Client: The target is the tyrosine specific protein phosphatases domain-containing protein from Candidatus Endolissoclinum faulkneri.

Target sequence: MLVDHGFLRILFFNKRRVDGDLWRSAQPSPAHLQKIKAEGFKTILNLRGSRNDATYILERAACTELKLNLVDFRIRSRSASNKLTMLASIDIWKTLEYPVLMHCKSGSDRTGFMATMYLWQHKKVPLRQAMNHLSLRYGHVKQAKTGVIDFFYEQYLQAEKESGIGFRKWVETIYDRDAMDAAFKQKSRANILINWILRRE

Starting nanobody, numbered sequentially: QVQLQESGGGLVQPGGSLRLSCAASGSISVINNAGWYRQAPGKQREPVAISLSGSITEYAEPVKGRFTISRDNAQNKVYLQMNSLKPEDTAVYYCWLEFSPGEAESWGQGTQVTVSS

Consultant: All structures and binding changes here are computed predictions, with no measurement to confirm them.

Client: How do the binder replacements I50V and G102Q fare?

Consultant: The calculation strongly disfavors them against the starting design, our reference until another improves on it. In CDR2, I50 rests against target L84 and A88, while the shorter valine reaches only L84. In CDR3, G102 grazes target R74 and glutamine finds no lasting partner. Looser packing may be responsible, though the replacements are not separated.

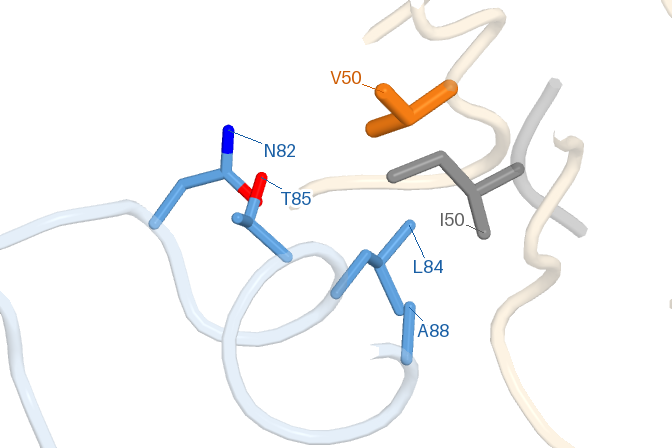
Binder I50V near target N82, L84, T85 and A88, with the old side chain gray, the new orange and target residues blue. In every panel, a dashed line is a polar contact in that particular model; some don't hold up in repeat predictions, and the text doesn't count them.

Client: What about V30T with E58K?

Consultant: They are predicted to destabilize the complex greatly. In the reference, V30 of CDR1 lies against target S50, R51 and N52, and E58 of CDR2 against target A88 and D91. The variant cannot be placed reliably, so the cause stays open.

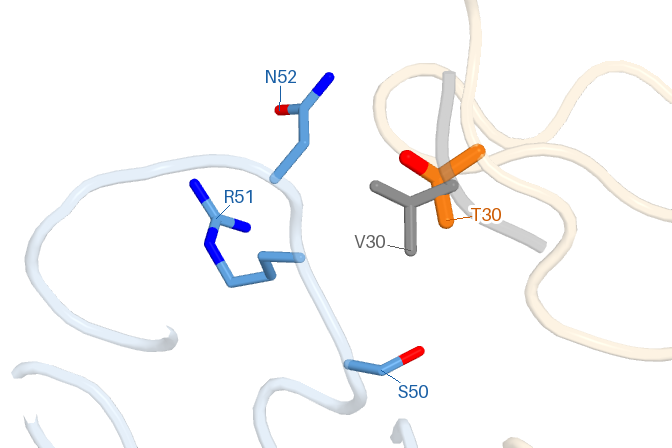
Binder V30T near target S50, R51 and N52.

Client: And V30L with N32V?

Consultant: This design is strongly disfavored. Leucine loses target S50. Binder N32 touches target G49, S50 and R74 and hydrogen-bonds to the S50 backbone, whereas valine keeps only R74, and the binder shifts. Valine's side chain cannot hydrogen-bond, which plausibly contributes.

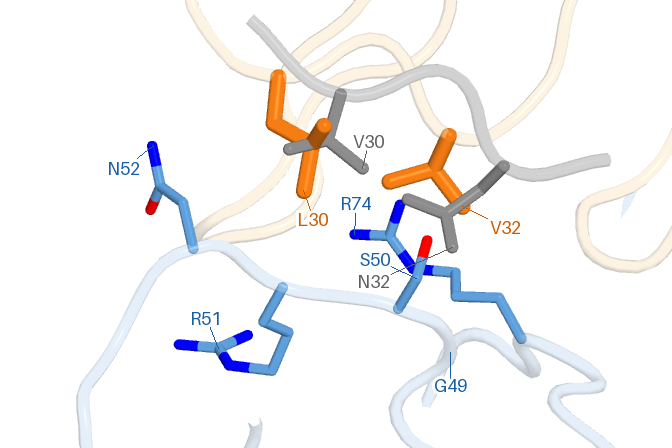
Binder V30L and N32V near target G49, S50, R51, N52 and R74.

Client: What do S29E and E105S do?

Consultant: A large destabilization is predicted. Binder S29 has no regular partner, but E105 in CDR3 forms salt bridges with target R76 and R177. Removing that charge is a likely cost, although there is no dependable new structure to check.

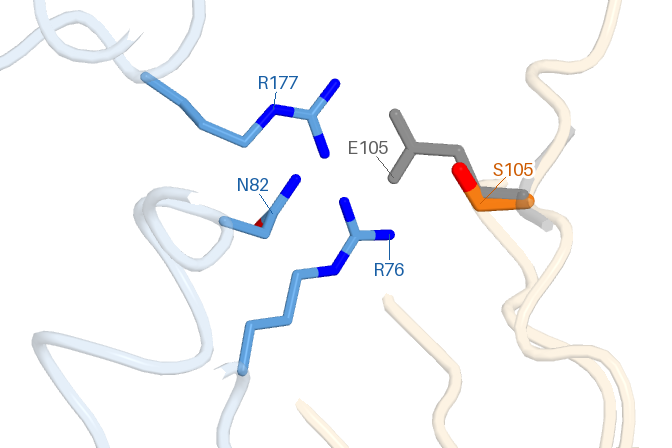
Binder E105S near target R76, N82 and R177.

Client: How about G35S with S53H?

Consultant: The calculation favors them, and both enter the reference. In CDR1, G35 only brushes target L84, while serine hydrogen-bonds to target N82. In CDR2, S53 hydrogen-bonds to target S50 and D72; histidine still bonds to D72 and leans on S50. Either the added hydroxyl or the larger ring could explain the gain.

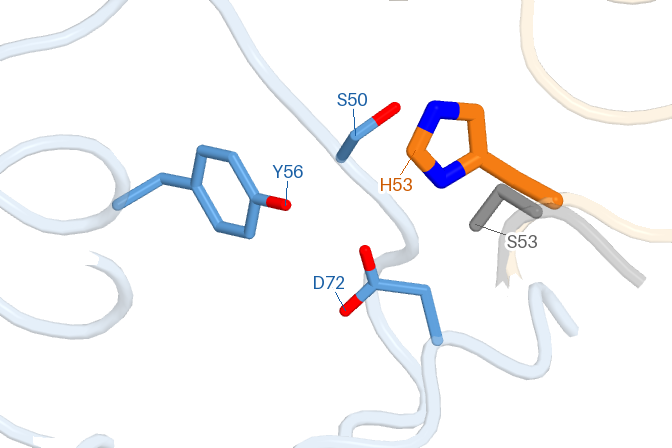
Binder S53H near target S50, Y56 and D72.

Client: And L52V with Y59V?

Consultant: These CDR2 replacements are heavily disfavored. Binder L52 sits against target F73 and T85, while Y59 merely skims target L84. Valine may be too short to fill leucine's place, but the variant's position is too uncertain to tell.

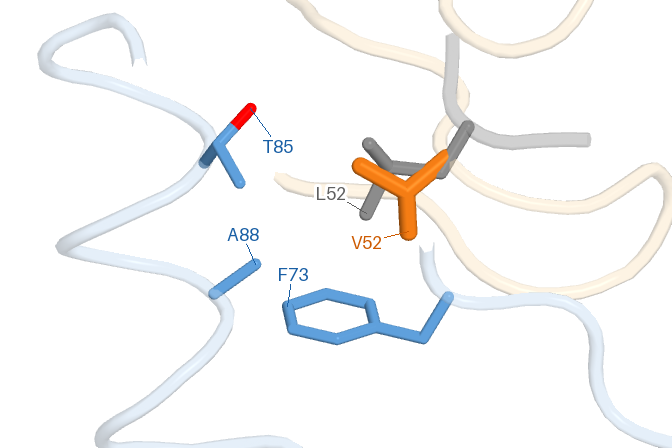
Binder L52V near target F73, T85 and A88.

Client: What happens with W96D?

Consultant: It is predicted to destabilize the complex severely. This CDR3 tryptophan rests against target R177, whereas aspartate holds no stable contact. The binder moves, and CDR1 loses contacts with target G49, R51 and N52, suggesting that the bulky ring helps set its orientation.

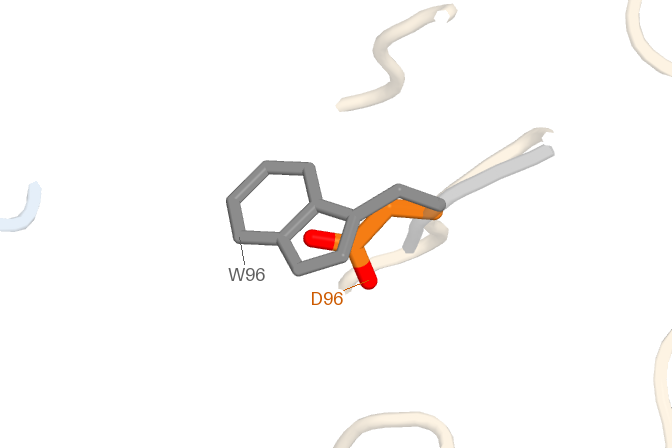
Binder W96D, with no target residue near enough to be drawn.

Client: What about V30Q with F99Q?

Consultant: The calculation disfavors them by a wide margin and yields no trustworthy arrangement. Glutamine may fit poorly where V30 meets target S50, R51 and N52. Binder F99 bonds to target R74 through its own backbone, so the contacts do not reveal what its ring contributes.

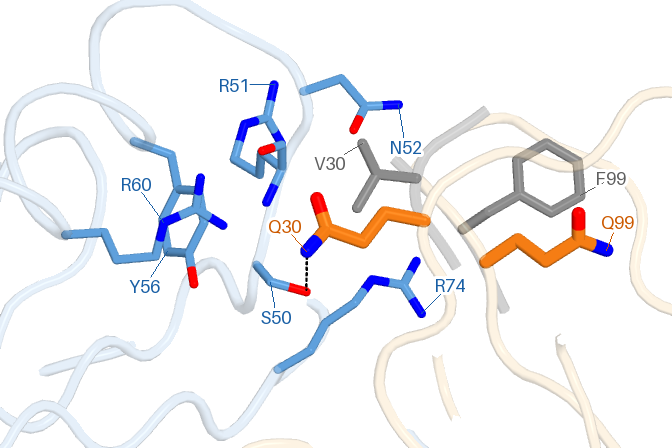
Binder V30Q and F99Q near target S50, R51, N52, Y56, R60 and R74.

Client: And Y59M with E105W?

Consultant: The predicted complex is greatly destabilized, with no reliable placement. Binder Y59 hardly meets target L84, but tryptophan cannot reproduce the salt bridges from E105 to target R76 and R177. As with E105S, lost charge is a reasonable suspect, though neither replacement appears alone.

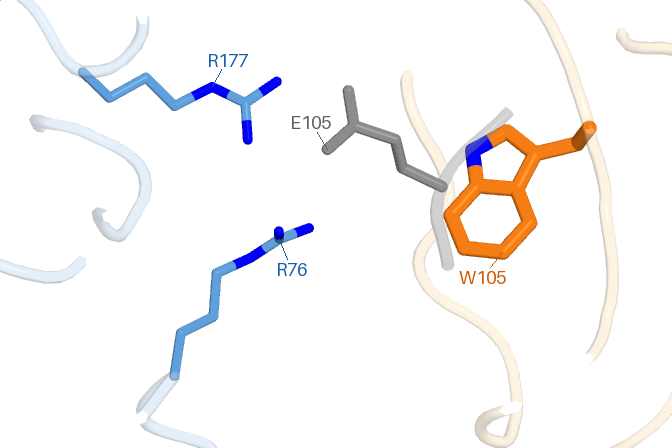
Binder E105W near target R76 and R177.

Client: How does E58F fare?

Consultant: It is predicted to stabilize the complex and joins the reference. The glutamate contacts target L84 and L87, while phenylalanine lies across target A88, D91, I92 and T95. An aromatic ring probably suits this partly nonpolar, mostly helical surface, and it avoids the like-charge encounter with D91 seen in the starting design.

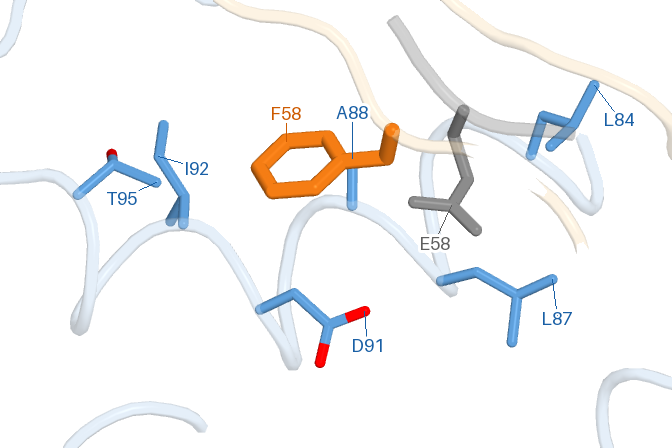
Binder E58F near target L84, L87, A88, D91, I92 and T95.

Client: What do I56L and P101K do?

Consultant: Predicted stability is about unchanged, so the reference stays. Binder position 56 trades target V71 for I92, perhaps an even exchange of nonpolar contacts. Binder P101 grazes target R51, and lysine settles on nothing.

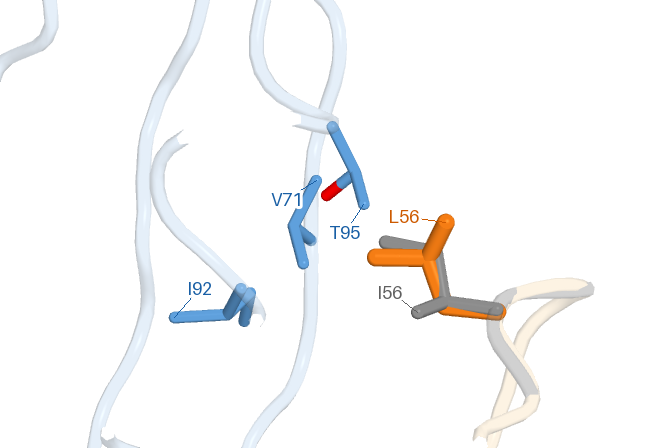
Binder I56L near target V71, I92 and T95.

Client: How about E98F with E103D?

Consultant: This CDR3 pair is disfavored by the calculation. E98 forms a salt bridge with target R74 and hydrogen bonds with target N82 and T85; phenylalanine simply lies against target R74 and R76. Shortening binder E103 moves its salt bridge from R76 to R74. The lost polar bonds of E98 may be the larger cost.

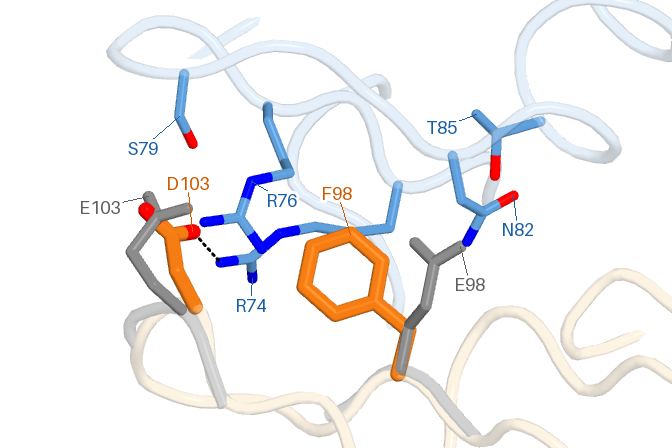
Binder E98F and E103D near target R74, R76, S79, N82 and T85.

Client: And V30I?

Consultant: It is neither favored nor disfavored, and the reference keeps valine. Both residues touch target S50, R51 and N52, so the extra carbon seems to be tolerated without adding anything.

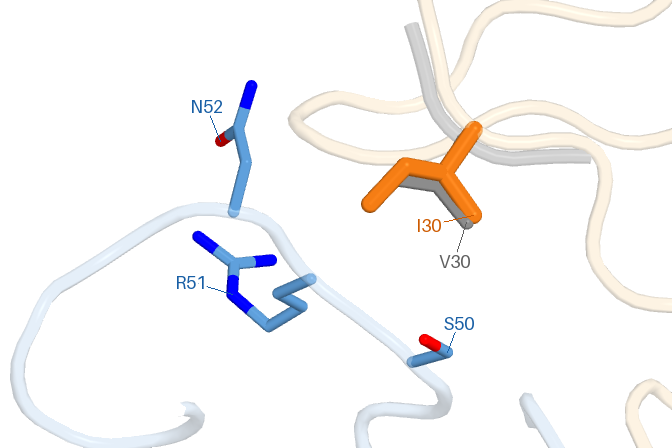
Binder V30I near target S50, R51 and N52.

Client: What about S35E with P101D?

Consultant: Stabilization is predicted, and both pass into the reference. Binder S35 by now only rests on target L84; glutamate keeps that contact and hydrogen-bonds to target N82 and T85. Binder P101 skims target R51, and aspartate has no steady partner. Glutamate's reach is the more visible explanation, but extra negative charge near the target's arginines could also help.

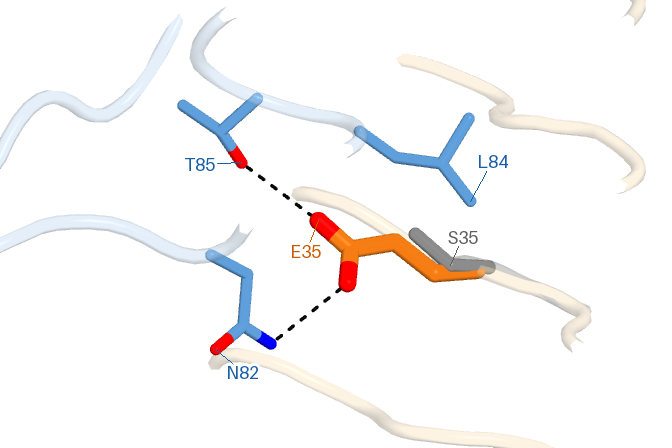
Binder S35E near target N82, L84 and T85.

Client: How does G102E fare?

Consultant: The calculation finds essentially no change, so the reference stands. Like glycine, glutamate only brushes target R74, and its charge gains no salt bridge.

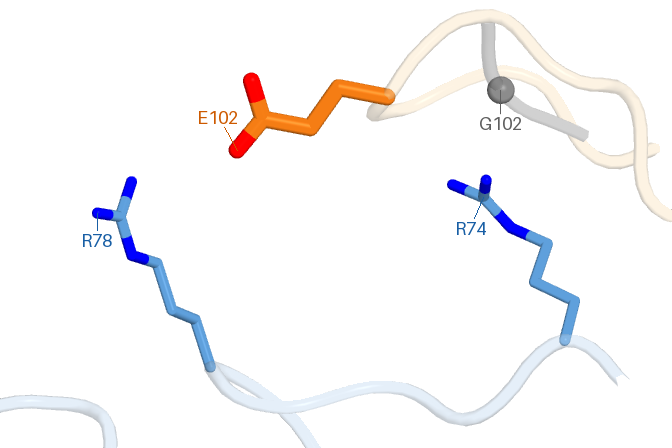
Binder G102E near target R74 and R78.

Client: Which design comes out best overall?

Consultant: The one carrying G35E, S53H, E58F and P101D. The calculation strongly favors it over the start and models its interface with confidence.

Its sequence: QVQLQESGGGLVQPGGSLRLSCAASGSISVINNAEWYRQAPGKQREPVAISLHGSITFYAEPVKGRFTISRDNAQNKVYLQMNSLKPEDTAVYYCWLEFSDGEAESWGQGTQVTVSS

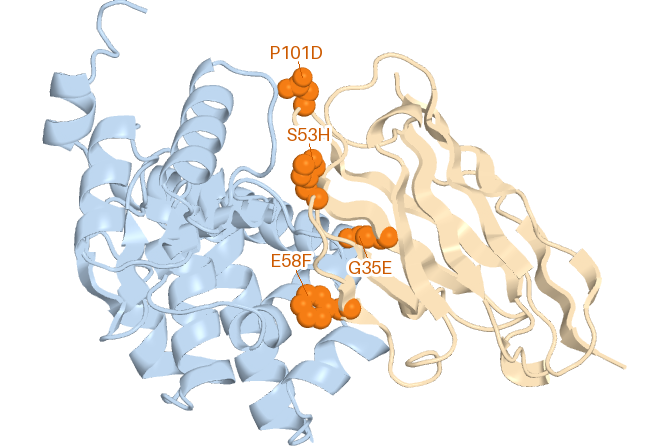
The whole final complex, with the target pale blue, the binder pale orange and side chains that differ from the start as orange spheres.

Client: What does this target want from a binder?

Consultant: Along the target helix from K83 to I92, the predictions favor nonpolar and aromatic side chains: binder Y37, P47, I50 and F58. Of the gains, only E58F is isolated. Nearby, a long polar residue, binder E35, reaches target N82 and T85, while binder L52 and I56 cover target F73 and V71 on the strand.

At the target loop around S50, they favor valine or isoleucine at binder position 30, with hydrogen-bonding N32 and the ring of H53. In CDR3, they favor keeping bulky W96 and the acids E98 and E105, which pair with target arginines in several of the models.

They argue against aspartate at binder position 96 and, less certainly because those replacements come in pairs, against shortening I50 or L52, making N32 nonpolar or removing those acids. Adding an acid that finds no partner, as at position 102, need not bring any predicted gain.